The binder, a nanobody, covers a mostly helical surface of a STAS/SEC14 domain-containing protein from Gammaproteobacteria. Every structure and outcome here comes from a prediction model, and none was measured in a lab.

Target sequence: MLRIAPFKSDAEHVVPLEVDGEIGAQDFSNIVSTIEKRLEQHDTLRLYVEIKSLGGMSASTVFSELKDSIKHWDRFDKLAVVTDVEGVRTATTVIDKLAPKLECKTYRFDERESARQWVTA

Starting binder: EVKLVESGGGLVQPGGSLRLSCAASGSTSIILNMGWYRQTPGKQRDLVADIVDDGLAEYGDSVKGRFTISRDNTKNTVYLQMNSLKPEDTAVYYCYGFDTDSSNYWGQGTQVTVSS

On the target, one helix carries S60 and S64, just after a loop holding S58. Another runs from R89 and T90 to the nonpolar V94 and L98, with K97 between them. Numbering is sequential along each chain rather than by an antibody scheme. Each design makes its changes to the binder in the best design so far.

## Design 1

Binder L32 in CDR1 rests against target V94 and L98, and Y96 in CDR3 hydrogen-bonds to target S58. What would you expect from L32Y with Y96I?

Result: Expect much weaker binding, with the model unable to place the binder reliably. Tyrosine may crowd the nonpolar patch, while isoleucine cannot supply the hydroxyl bond. The starting design stays.

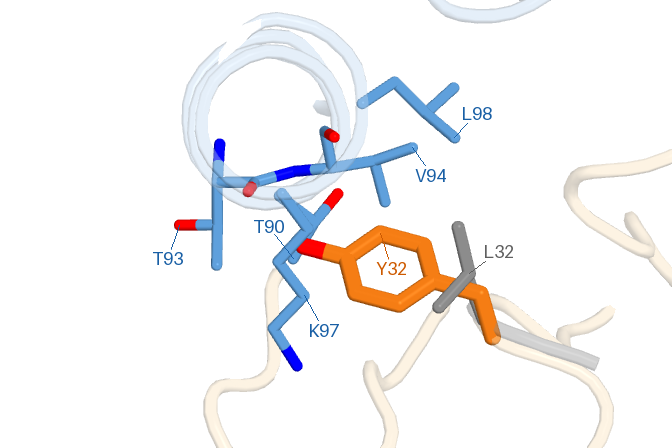
L32Y near target V94 and L98, with the old side chain gray, the new one orange and target residues blue. Each close-up shows one of several predicted models, with close polar atoms joined by dashes; the text counts only contacts that most of the models share.

## Design 2

Binder L56 in CDR2 lies against target T90 and T93, and S102 in CDR3 bonds through its backbone to target S64. How do L56I and S102G affect affinity?

Result: Predicted affinity decreases, and the pose becomes uncertain. Isoleucine's branching may fit poorly, or glycine may loosen CDR3. Neither change is kept.

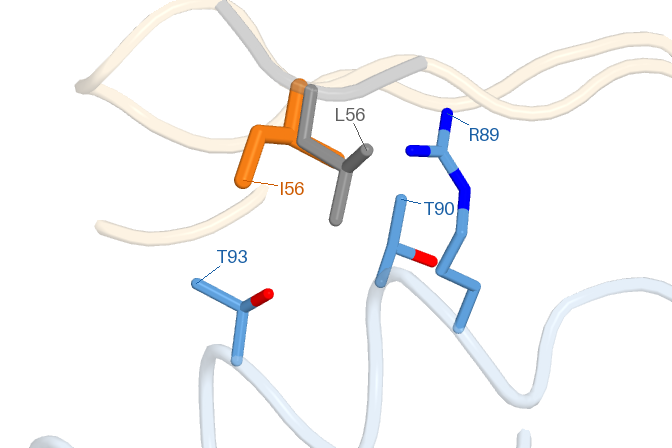
L56I beside target R89, T90 and T93.

## Design 3

L56D alters the same CDR2 leucine, and F98W replaces a CDR3 ring touching target S60, S64, V94 and L98. Is binding increased, decreased or unchanged?

Result: Increased, in the prediction. D56 forms a salt bridge with target R89 and a hydrogen bond to T93. W98 gives up target S64 but reaches F63, A91 and I95. Charge pairing and fuller nonpolar packing could both contribute, and both changes carry forward.

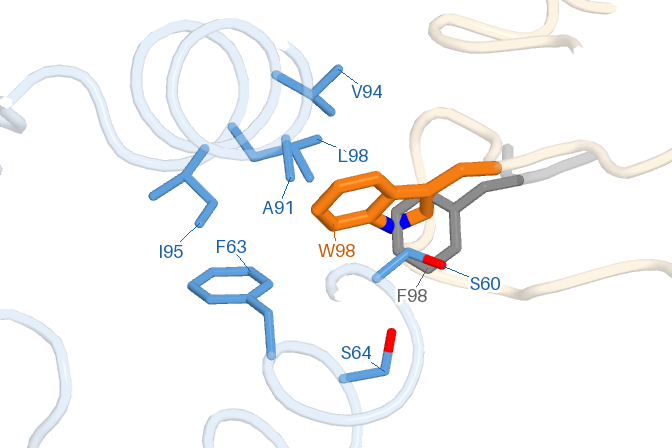
F98W among target F63, A91, V94, I95 and L98.

## Design 4

Binder D50 in CDR2 hydrogen-bonds to target T90, D56 pairs with target R89, and N104 in CDR3 bonds to target S60 and S64. How should D50G, D56T and N104Y together rank against the best design so far?

Result: Far below it in predicted binding, with no dependable pose. Disturbing three polar contacts at once probably costs too much.

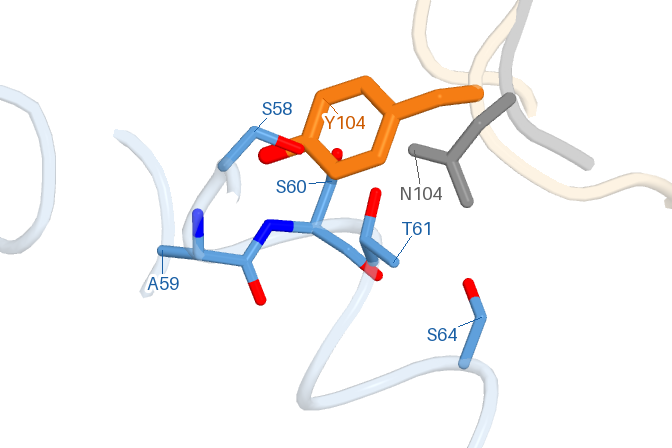
N104Y near target S60, T61 and S64.

## Design 5

In the binder's CDR2, D54 pairs with target K97 and the A57 backbone bonds to target R89. Binder Y96 now bonds to target S60. What would you expect from D54A, A57E and Y96L?

Result: Expect far weaker binding, with no settled placement. Alanine cannot form the salt bridge, nor leucine the hydrogen bond, which may explain the drop.

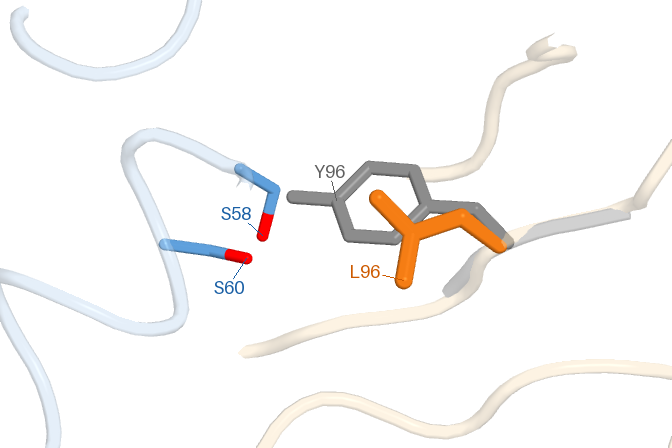
Y96L beside target S58 and S60.

## Design 6

Binder E58 in CDR2 bonds to the target backbone at G87, R89 and T90. Binder D50 and S102 hold target T90 and S64, respectively. How do D50N, E58N and S102T affect affinity?

Result: Predicted affinity falls sharply, and no clear pose emerges. Glutamate suits the exposed backbone NH groups typical of a helix's start, and the shorter, neutral asparagine may not. The other changes could share the blame.

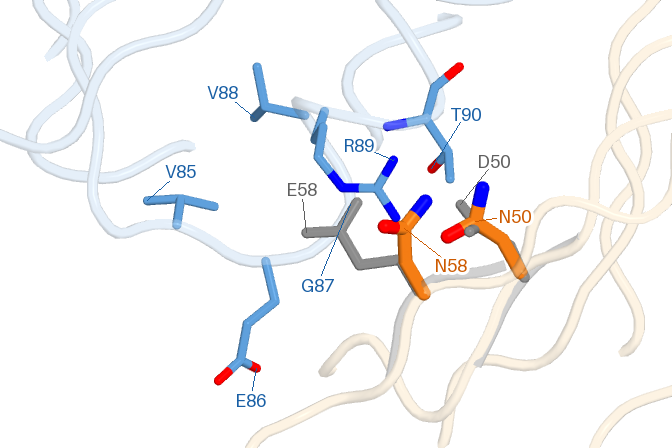
E58N and D50N near target G87, R89 and T90.

## Design 7

Binder D50 bonds to target T90, Y59 in CDR2 grazes target E86, and N104 bonds to target S60 and S64. With D50S, Y59W and N104H, is binding increased, decreased or unchanged?

Result: Essentially unchanged in the model. S50 keeps the bond to target T90, H104 keeps the one to S60, and W59 makes no lasting contact. Positions 50 and 104 seem to accept some other hydrogen-bonding residues. Design 3 remains the best design so far.

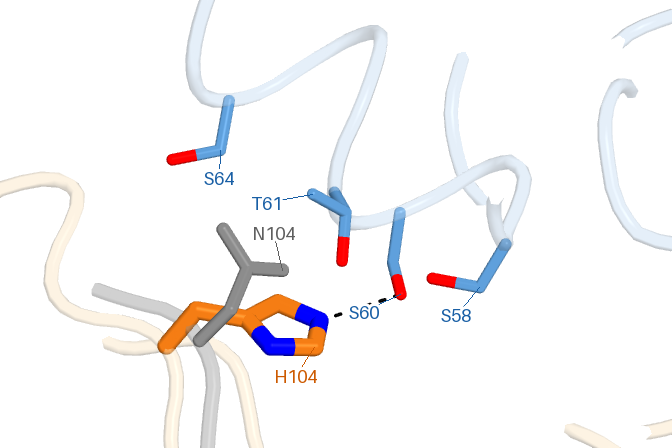
N104H beside target S60 and S64.

## Design 8

Binder D54 forms a salt bridge with target K97, while Y59 only brushes target E86. Where should D54S with Y59R rank?

Result: Below the best design so far in predicted binding. S54 hardly reaches target K97, and R59 forms no salt bridge with E86. Binder V52 also loses contact with target T93 and V94, so losing the charge pair may loosen CDR2.

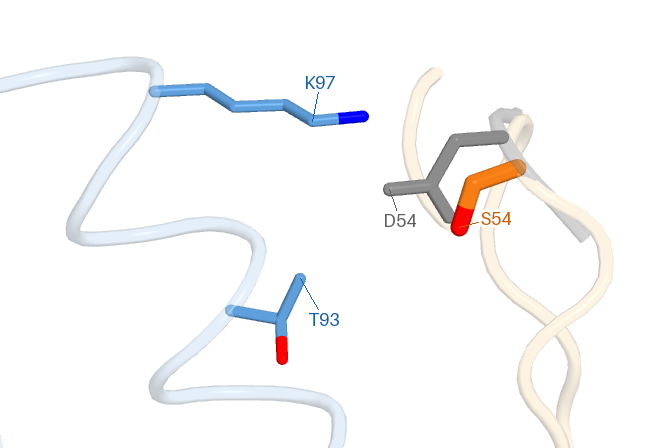
D54S near target T93 and K97.

## Design 9

Binder D56 engages target R89 and T93, and Y59 sits at the fringe by target E86. What would you expect from D56W with Y59R?

Result: Expect much weaker binding, without a trustworthy pose. Y59R also appears in the milder decline of design 8, which suggests that replacing the acid at 56 with a bulky ring is costly.

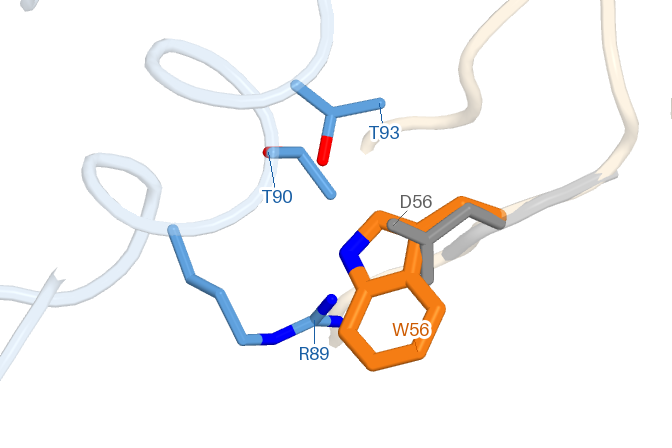
D56W beside target R89, T90 and T93.

## Design 10

Binder Y96 both touches and hydrogen-bonds to target S60, while D99 in CDR3 skims target L98. How do Y96Q and D99G affect affinity?

Result: Predicted affinity decreases. Q96 preserves the bond but loses the packing, and G99 stays marginal. The ring may matter as well as the hydroxyl, or glycine may make the loop too flexible.

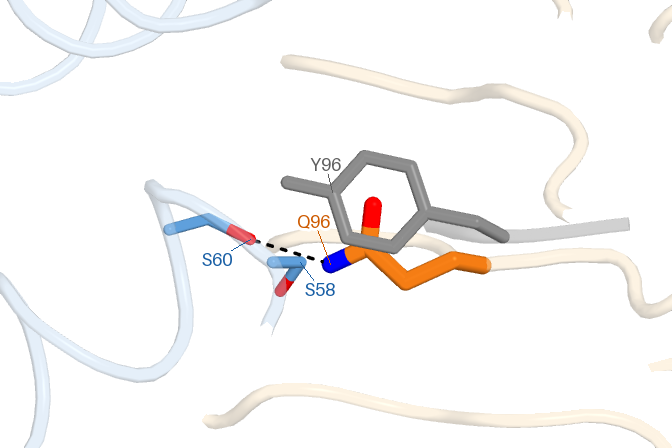
Y96Q beside target S58 and S60.

## Design 11

Binder N33 in CDR1 touches target V94, and N104 bonds to target S60 and S64. With N33L and N104S, is binding increased, decreased or unchanged?

Result: Greatly decreased in the model, which finds no firm pose. Serine may be too short to bridge the two target serines, though the changes are not tested separately.

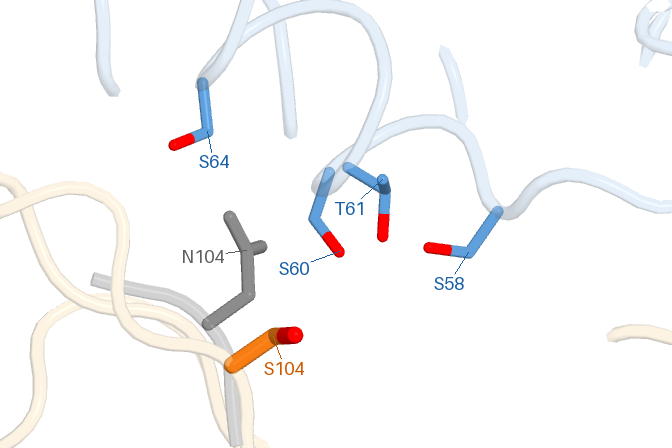
N104S near target S60 and S64.

## Design 12

Binder D99 lies at the edge of target L98, and the S102 backbone bonds to target S64. Where should D99N with S102R rank?

Result: Far below the best design so far in predicted binding, with the pose unresolved. Arginine may be too large here or be repelled by nearby target K67, and the binder also loses an acid.

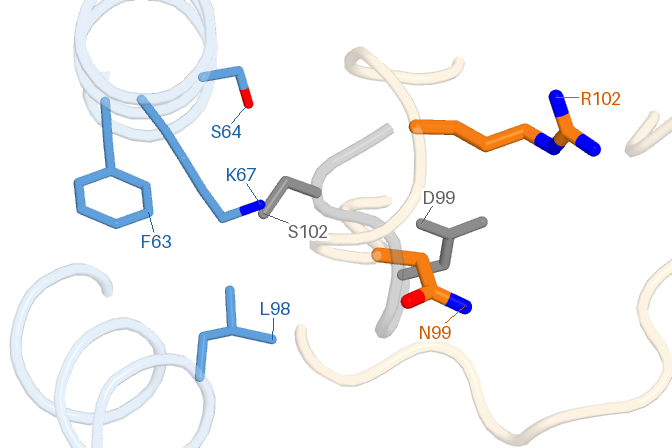
S102R and D99N near target S64, K67 and L98.

## Design 13

Binder N33 contacts target V94, and Y59 lightly meets target E86. What would you expect from N33R with Y59R?

Result: Expect far weaker binding, with no convincing placement. A long, charged side chain at 33 probably suits the nonpolar valine poorly, and added positive charge may be unwelcome near target R89 and K97.

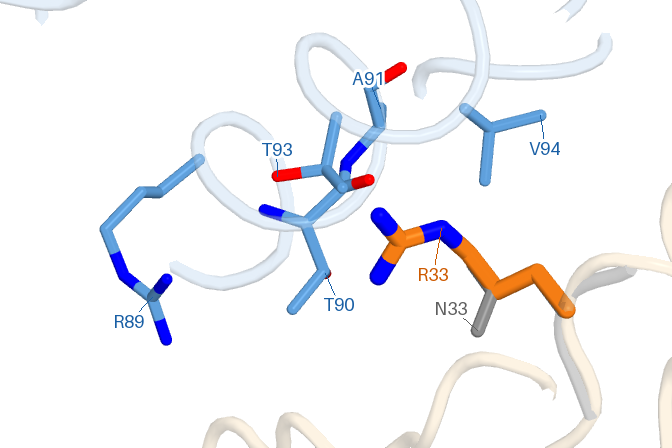
N33R near target T90, A91 and V94.

## Design 14

Binder D56 pairs with target R89, and E58 bonds to the target backbone at G87, R89 and T90. How do D56W and E58Y affect affinity?

Result: Predicted affinity drops steeply, and the binder has no reliable position. Two aromatic rings are unlikely to reproduce the polar network of two acids.

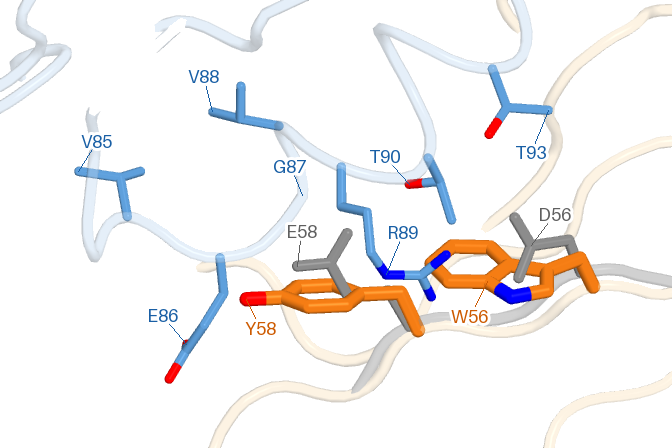
E58Y and D56W near target G87, R89, T90 and T93.

## Design 15

Binder N33 rests on target V94, and D50 bonds to target T90. With N33L and D50Q, is binding increased, decreased or unchanged?

Result: Increased, according to the model. Q50 keeps the bond to target T90 and adds one to the G87 backbone, plausibly through its longer reach. L33 lightly touches target T90, A91 and V94. Its presence here points to N104S as the likelier problem in design 11. Both changes carry forward.

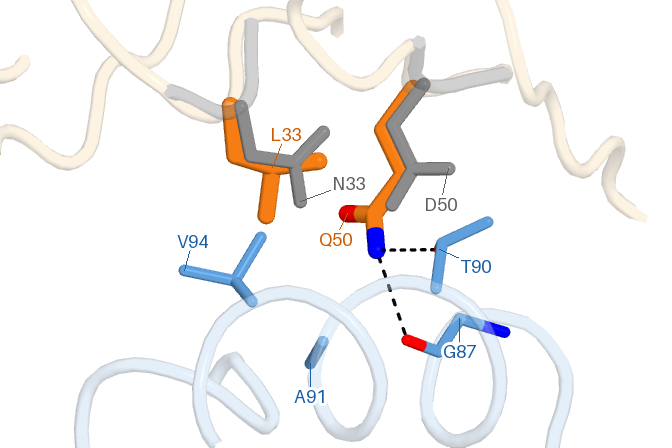
D50Q and N33L beside target G87, T90, A91 and V94.

## Design 16

Binder L33 brushes target T90, A91 and V94, Y96 bonds to target S58 and S60, and the S102 backbone bonds to target S64. Where should L33V, Y96R and S102A together rank?

Result: Far below the best design so far in predicted binding, with no assured pose. Arginine may not reproduce the tyrosine's fit against the serines, but any of the changes could contribute.

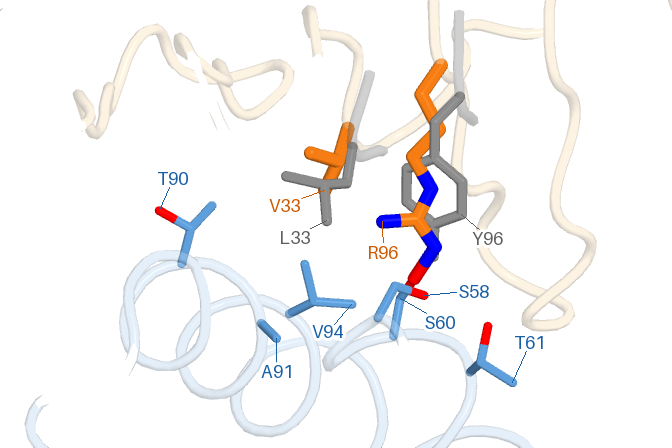
Y96R and L33V near target S58, S60, T90 and V94.

## Design 17

Binder Q50 and E58 both bond to target G87 and T90, while Y96 bonds to target S58 and S60. What would you expect from Q50T, E58T and Y96S?

Result: Expect much weaker binding, with the placement in doubt. All three replacements can hydrogen-bond, but they may be too short to preserve these contacts.

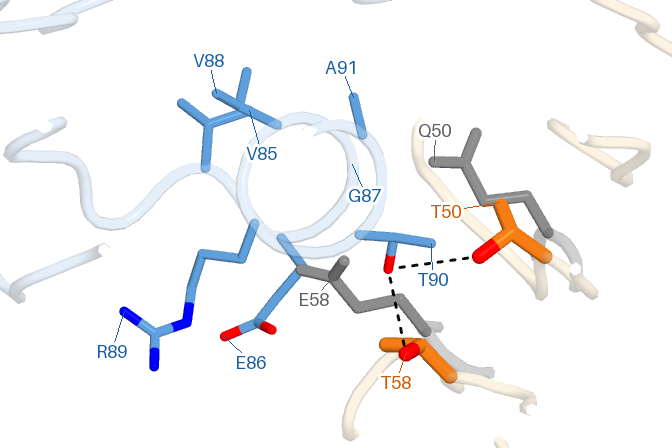
E58T and Q50T near target G87, R89 and T90.

## Design 18

The binder's A57 backbone bonds to target R89. In its CDR3, T100 grazes target L98 and S103 has no regular contact. How do A57T, T100S and S103E affect affinity?

Result: Predicted affinity increases, and all three changes are kept. Their own contacts are unchanged and do not explain the gain. Nearby, binder S102 adds a bond to target S64, while Y96 loses its bond to target S58, hinting at a small shift in CDR3.

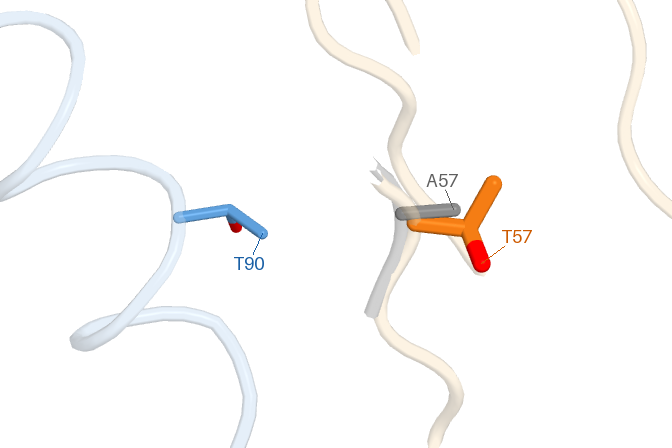
A57T near target T90.

## What this target wants

Design 18 is the best overall, with a confidently modelled interface and predicted binding far stronger than the start. It carries N33L, D50Q, L56D, A57T, F98W, T100S and S103E.

Final binder: EVKLVESGGGLVQPGGSLRLSCAASGSTSIILLMGWYRQTPGKQRDLVAQIVDDGDTEYGDSVKGRFTISRDNTKNTVYLQMNSLKPEDTAVYYCYGWDSDSENYWGQGTQVTVSS

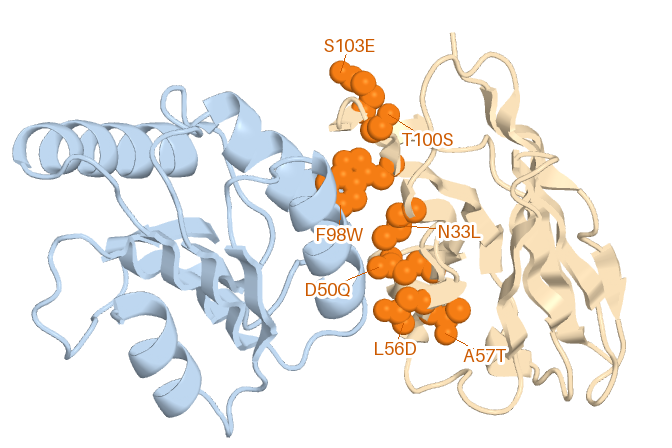
The final complex, with the target pale blue, the binder pale orange and side chains that differ from the start as orange spheres.

The predictions favor a nonpolar center, with binder W98 against target F63, A91, V94 and L98, flanked by L32, L33 and V52 on target V94. Around it they favor acids in CDR2: D53 for target K97, D56 for target R89, and E58 for the target backbone from G87 to T90. Binder position 50 suits a hydrogen-bonding partner for target T90, with glutamine also reaching G87. Along target S60 and S64, the favored binder residues are the small, polar S102 and N104.

The predictions also favor keeping binder D54 and Y96. Neither is among the final design's main contacts, yet every design replacing them fares worse. Avoid bulky rings in place of the CDR2 acids, shorter side chains at binder position 58, and added arginines. Because the changes always come in groups, these preferences are inferences rather than isolated effects.